Designing a minibinder against MraZ

A histidine in a loop of MraZ, a transcriptional regulator from Bacteroidota, offered a binder both a ring to pack against and groups for hydrogen bonding. The rest of the site was largely helical, with leucines and phenylalanines set among lysines. The binder was a 94-residue miniprotein. All structures and outcomes described here were computed, and none was measured.

Target sequence: MASMIGEYDCKVDAKGRFMFPVDLRKQLDAFFENGFVINRNLHQKCLVLYPLKEWERLNKKLSKLNRLIKANDVFVRKFTGGATNVEADNTGRLLLPKSLSDYADIKTDLKVLGSNNVIELWDKKLYEDFLNQEINIEKLAEDVLGGINFNDGDDE

Starting binder: SSSSSSSRFARALQKLFEEAAKPSNREALFLLQIIAMPIQGRIFQLLDQMDDDDDDDDDDDISSKISELVEMWFEIDDRIQELREAIASSDSSS

Predicted complex (target, then binder):
């Protein structure tokens, strides 16, 4: 499956559905018809939409963790908890599960992003706030991470 | 030793909070969200390395590295949840 790209403005209708962007559907090609798994991003206030094949690949990776170790078991549960199967209807719309749209504060204006092998779903205002905040704090994070690398003497 | 790895991570996290967290809870939250991404990514990268060699002793070493990263991931996750709650309380107090 080719890497997905592009940012698209969409609207969520009164029933909680949005029209899947035509250009992303073309990039997915036959994978679009196989359906998706949608889940929350654990640390960002957005949702991740996985083509079913990518979700299965993710689960295969997670299955390699030894679940007898409690931390690994909780990690898997946190990462996969809330995952929900969704399919486009015959008009090309996807339903956002209510609990997930509430998690991401998605109201009406939706930003849909192709992001390599997955799709990100953001409330448009929160995405724009994230980008503005990332620019200012990204420089500070780079300075701190760069200082950590130099101060830890990784090149010695 | 896990003590050595935990110590380096703890210092890095403390330095991040000393320089970025002082201004606001929202800025600290954002920086933790940025830091969490590469840790999560490295966990999955290491998991990919495990599936090619069933009989390899390297799998035990990789599993140990993954366990350290999962512990770091939980340290960040706990702090993110604390900051989210602090921000929500602040916002709802009108």
């Amino acid at each position: 499956m080719a890497s997905m790209i592009g940012e698209y403005d969409c609207k969520v209708d009164a029933k909680g559905r949005f029209m899947f962007p035509v250009d992303l559907r073309k990039q997915l090609d036959a994978f679009f018809e196989n359906g998706f798994v949608i889940n929350r991003n654990l640390h960002q206030k957005c949702l991740v939409l996985y083509p079913l094949k990518e979700w299965e690949r993710l689960n295969k990776k997670l299955s390699k963790l030894n679940r007898l170790i409690k931390a690994n078991d909780v990690f898997v549960r946190k990462f996969t908890g809330g995952a929900t199967n969704v399919e486009a209807d015959n008009t090309g719309r996807l339903l956002l599960p209510k609990s997930l749209s509430d998690y991401a504060d998605i109201k009406t204006d939706l930003k849909v992003l192709g992001s390599n092998n997955v799709i990100e779903l953001w409330d448009k205002k929160l995405y724009e706030d994230f980008l503005n905040q990332e620019i200012n704090i990204e420089k500070l994070a780079e300075d701190v991470l760069g200082g950590i690398n130099f101060n830890d003497g990784d090149d010695e | 030793s896990s003590s050595s790895s935990s110590s380096r991570f703890a210092r890095a996290l403390q330095k991040l909070f000393e320089e970025a967290a002082k201004p606001s809870n929202r800025e600290a939250l954002f920086l933790l969200q940025i830091i969490a991404m590469p840790i999560q990514g490295r966990i999955f990268q290491l998991l990919d390395q495990m599936d090619d060699d069933d009989d390899d002793d390297d799998d035990d070493d990789i599993s140990s590295k993954i366990s350290e990263l999962v512990e770091m991931w939980f340290e960040i996750d706990d702090r993110i949840q604390e900051l989210r709650e602090a921000i929500a309380s602040s916002d709802s107090s009108s």

At the start, the binder's second and third helices both met that histidine, H43. On the second helix, F44 lay against the target's L58, K61, L62 and F79, while F30 reached the target's F130, Q133 and I137. On the third, W73 and F74 covered the target's F75 and K78. Each trial introduced mutations into the template, the best design up to that point, and was compared with it.

Trial 1. F74L ranked better than the starting design. On the binder's third helix, the phenylalanine had packed against the target's A71, V74, F75 and K78. Leucine kept A71 and K78, while the binder's F44 and V70 gained contact with target F75. The smaller hydrophobic side chain may have let these residues settle around the target's ring. The mutation entered the template.

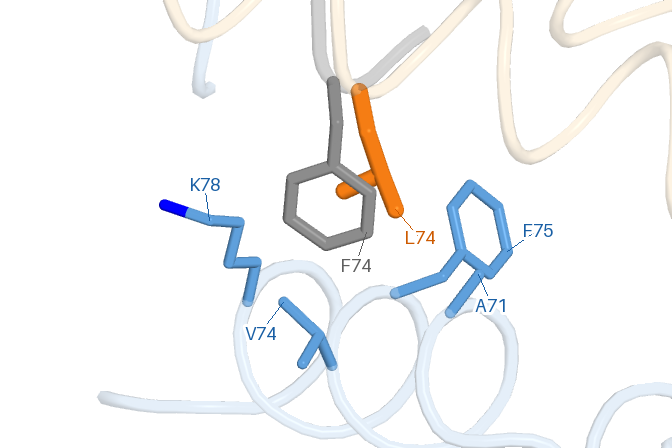
F74L beside target A71, V74, F75 and K78, with the old side chain in gray, the new one in orange and target residues in blue. Dashes in these pictures mark polar contacts in a single prediction; only those that persist from model to model count as bonds in the text.

Trial 2. D48E and M50Y together scored level with the template. At the end of the binder's second helix, glutamate preserved the salt bridge that aspartate had made with target K61, as expected of a longer side chain with the same charge. In the following loop, tyrosine packed against target K64, but the backbone hydrogen bond to that lysine was lost. Neither mutation was kept.

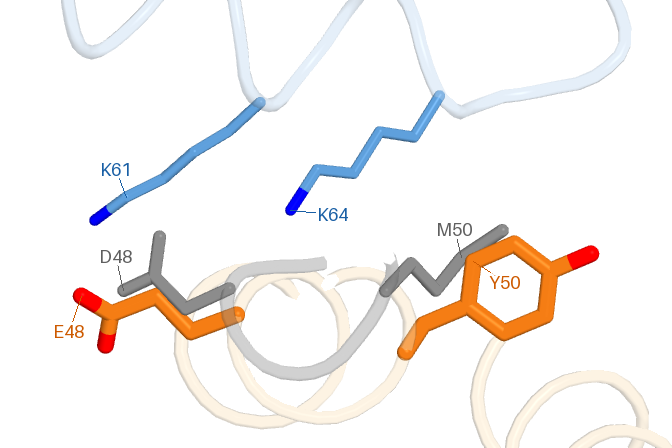
D48E and M50Y with target K61 and K64.

Trial 3. Q33E left the ranking essentially unchanged. The glutamine, on the binder's second helix, had hydrogen-bonded to the backbone of target H43 and touched both H43 and Q44. Glutamate, which lacks the amide's donor group, kept only the packing on H43. The binder's Q40 and W73 formed new hydrogen bonds to the histidine, perhaps compensating, although its I80 lost contact there. Glutamine stayed.

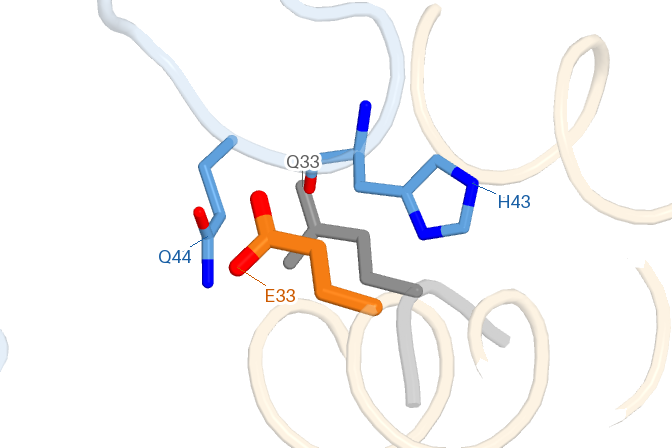
Q33E with target H43 and Q44.

Trial 4. With E71L, predicted binding was about the same. Glutamate and leucine alike only grazed target A71 from the binder's third helix, so the added hydrophobic surface apparently had little to cover. The template was retained.

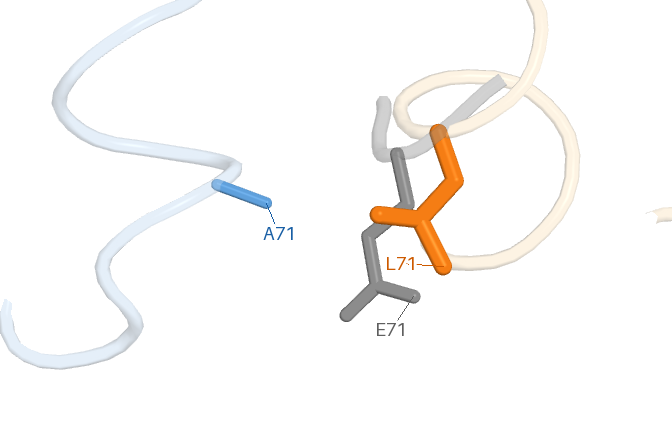
E71L near target A71.

Trial 5. The pair F44Y and L47M scored below the template. On the binder's second helix, F44 had contacted the target's L58, K61, L62, F75 and F79, of which tyrosine kept only L58 and F79. A turn further on, methionine retained target K61 and L65 and gained L62, but lost leucine's packing and backbone hydrogen bond with K64. A hydroxyl may have been costly in this largely nonpolar patch, though the methionine could equally have been responsible. Both were discarded.

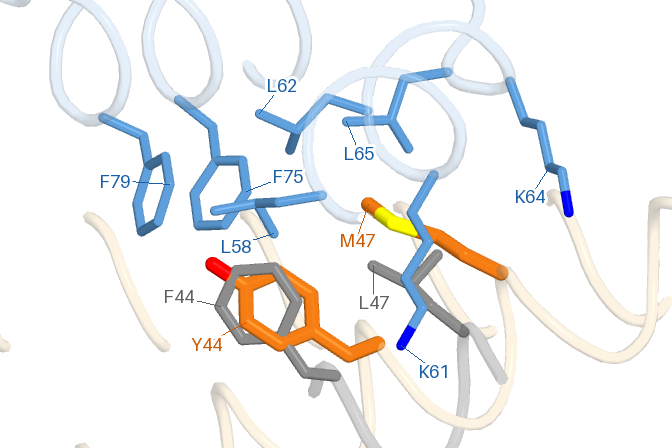
F44Y and L47M among target L58, K61, L62, K64, L65, F75 and F79.

Trial 6. Combining I34V with L74F made predicted binding weaker. Position 34, on the binder's second helix, went from no stable contact to a marginal one with target A141. The restored phenylalanine regained the target's V74 and F75, while the binder's F44 lost F75. This mirrored the first trial and suggested that the larger ring crowded F44 away, although a cost from I34V could not be excluded. The template kept I34 and L74.

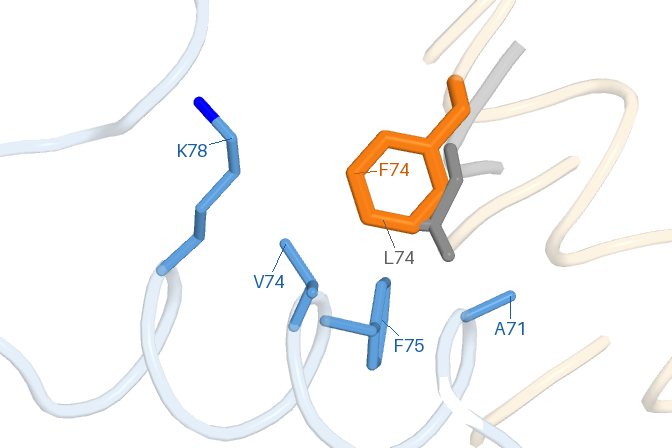
L74F with target A71, V74, F75 and K78.

Trial 7. S67T with W73Y scored above the template. Both lay on the binder's third helix. Serine had only brushed the target's I69 and N72, whereas threonine hydrogen-bonded to N72. Tryptophan had packed against the target's L42, H43, F75 and K78; tyrosine kept the packing on L42 and F75, gave up K78 and hydrogen-bonded to H43. Elsewhere, the binder's R42 reached target N151, while its Q33 and Q40 lost some packing. Well-placed hydroxyls plausibly helped, but the credit could not be divided between the mutations. Both were carried forward.

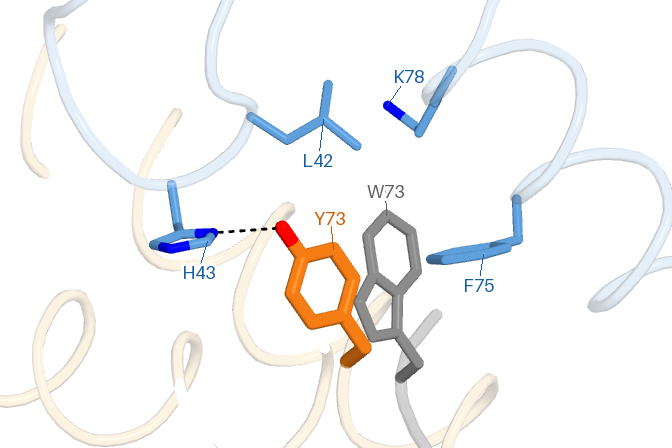
W73Y with target L42, H43, F75 and K78.

Trial 8. D77L strengthened predicted binding. The aspartate, a turn beyond Y73 on the binder's third helix, had formed a salt bridge with target K78. Leucine gave this up and packed against the target's L42 and H43, while the binder's R42 lost its contact with target N151. Covering a leucine and a histidine ring was probably worth more than an ion pair that had to compete with water. L77 joined the template.

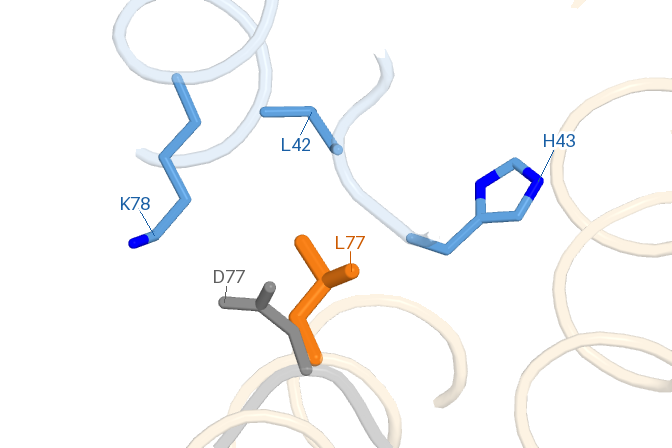
D77L with target L42, H43 and K78.

Trial 9. A36G ranked alongside the template. Alanine's methyl group, on the binder's second helix, had rested on target H43, which glycine hardly reached. The binder's Q33 and M50 also lost hydrogen bonds to the target, while its D51 gained contact with target K64. The contacts did not explain why these losses cost so little. Alanine was retained.

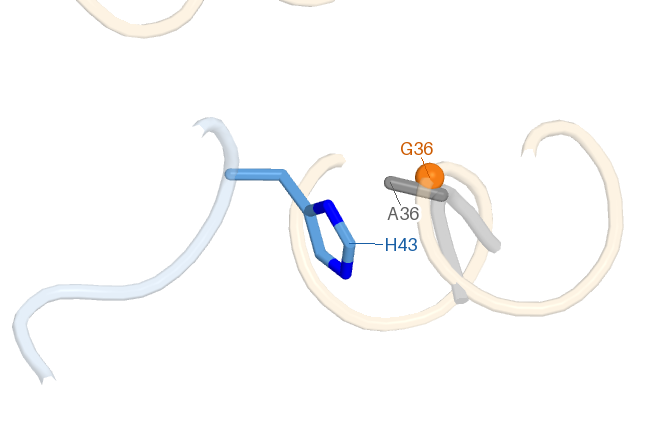
A36G beside target H43.

Trial 10. P38R and R84E, made together, scored much as the template did. Position 38, on the binder's second helix, had no lasting target contact as either residue. On the third helix, arginine had packed against target K45, but glutamate scarcely touched it and formed no salt bridge despite its complementary charge. Elsewhere, the binder gained packing on target H43 and lost some on F75. Neither mutation was adopted.

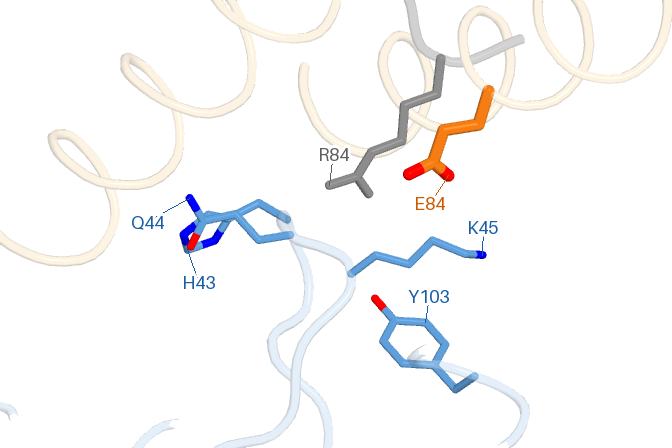
R84E near target H43, Q44, K45 and Y103.

Trial 11. F44I made no appreciable difference to predicted binding. Of the target residues around the binder's phenylalanine, isoleucine reached only L58. However, the binder's Q40 picked up target F79, and its L47 picked up L62 and K64, although M50 lost K64. Neighbors seemed able to cover for a smaller nonpolar residue, so reduced contact at position 44 was unlikely to be the whole explanation for trial 5. The template kept F44.

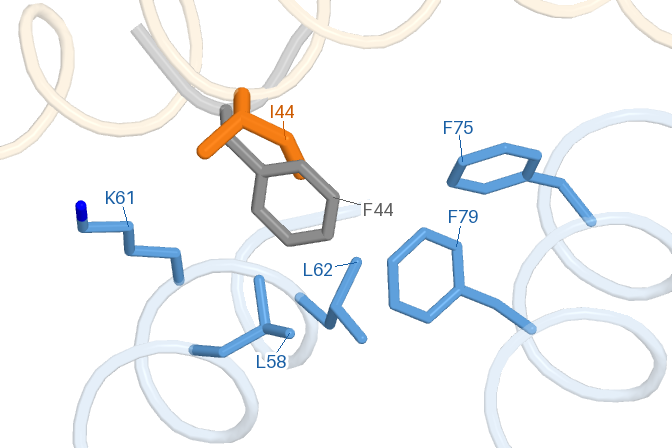
F44I among target L58, K61, L62, F75 and F79.

Trial 12. The score for K15R was close to the template's. This exchange on the binder's first helix preserved the positive charge, and neither side chain engaged the target consistently. It was not kept.

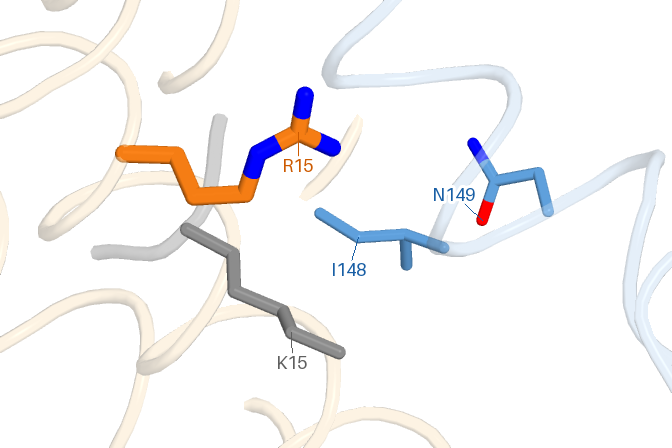
K15R with target I148 and N149.

Trial 13. A21N plus M50D ranked neither better nor worse. On the binder's first helix, asparagine lost alanine's faint contact with the target's L140 and D143. In the loop, aspartate lost methionine's packing and backbone hydrogen bond with target K64 and made no salt bridge in return. The binder's D51 packed against that lysine instead, possibly offsetting the loss. The template stood.

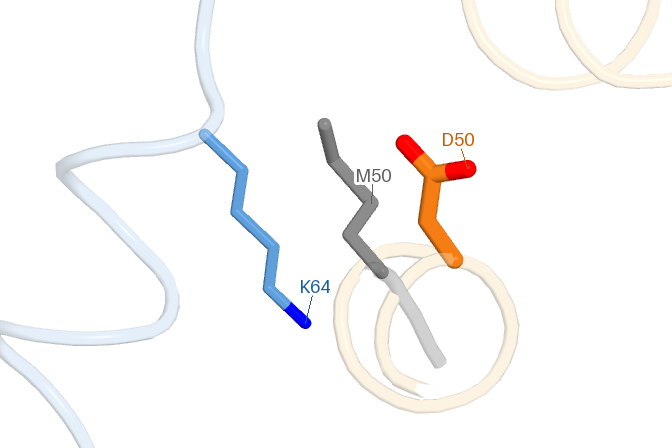
M50D near target K64.

Trial 14. For D48S, predicted binding was comparable to the template's. At the end of the binder's second helix, a hydrogen bond from serine replaced the packing and salt bridge with target K61, and the binder's M50 stopped packing against target K64. A neutral polar partner apparently served K61 about as well as a charged one. Aspartate remained.

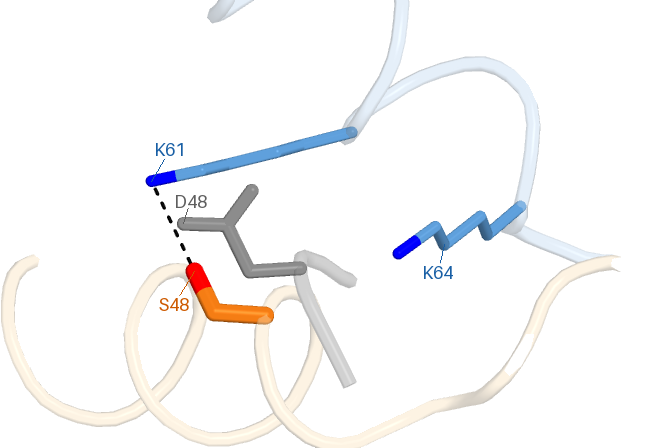
D48S with target K61 and K64.

Trial 15. E27Q roughly tied with the template. Glutamate, on the binder's second helix, had no persistent target contact in the template, whereas glutamine packed against target I137. The binder's M50 meanwhile lost its backbone hydrogen bond to target K64. The changes may have been minor or may have cancelled, and the mutation was left out.

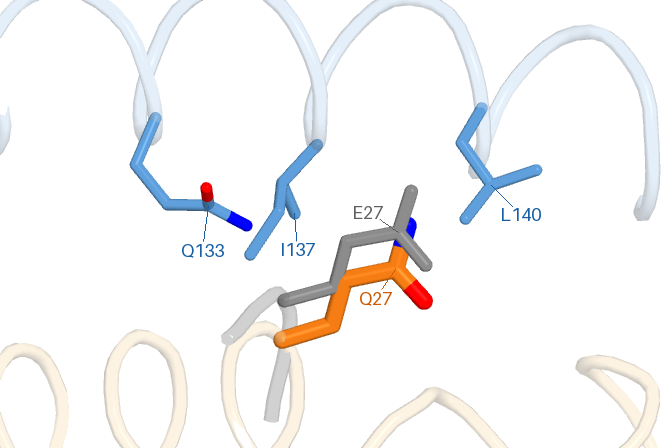
E27Q near target Q133, I137 and L140.

The best design was the template from trial 8, carrying S67T, W73Y, F74L and D77L. It ranked far better than the starting design, and its interface was predicted with confidence.

Final binder: SSSSSSSRFARALQKLFEEAAKPSNREALFLLQIIAMPIQGRIFQLLDQMDDDDDDDDDDDISSKITELVEMYLEILDRIQELREAIASSDSSS

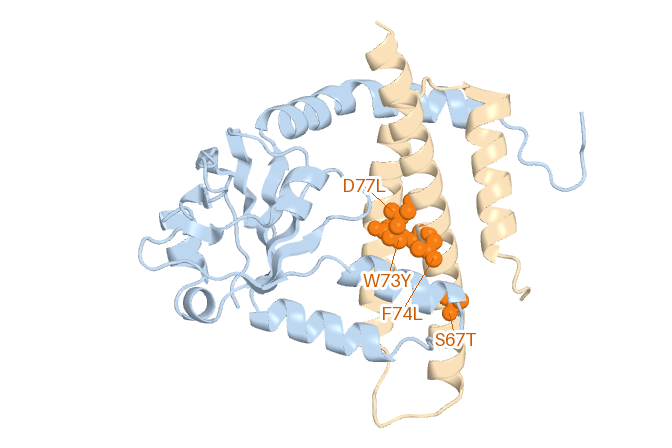
The final complex, with the target in pale blue, the binder in pale orange and side chains that differ from the start as orange spheres.

The predictions favored a close, mostly nonpolar fit of the binder's third helix against the target's L42, H43, A71, F75 and K78. Leucine was preferred to phenylalanine at binder position 74 and to aspartate at 77, even at the price of a salt bridge. Threonine at 67 and tyrosine at 73 were favored as a pair, with hydrogen bonds to the target's N72 and H43. On the second helix, F44 and L47 covered the target's patch from L58 to L65, and position 44 accepted either phenylalanine or isoleucine. The binder's L16, F30 and L31 added hydrophobic contacts near the target's C-terminus, but were never varied.

Binder position 48 tolerated acidic or neutral polar side chains, and acids introduced near target lysines at binder positions 50 and 84 brought no evident gain. The choices to avoid, according to the predictions, were a bulky phenylalanine at 74, a return to aspartate at 77, and the combination of tyrosine at 44 with methionine at 47.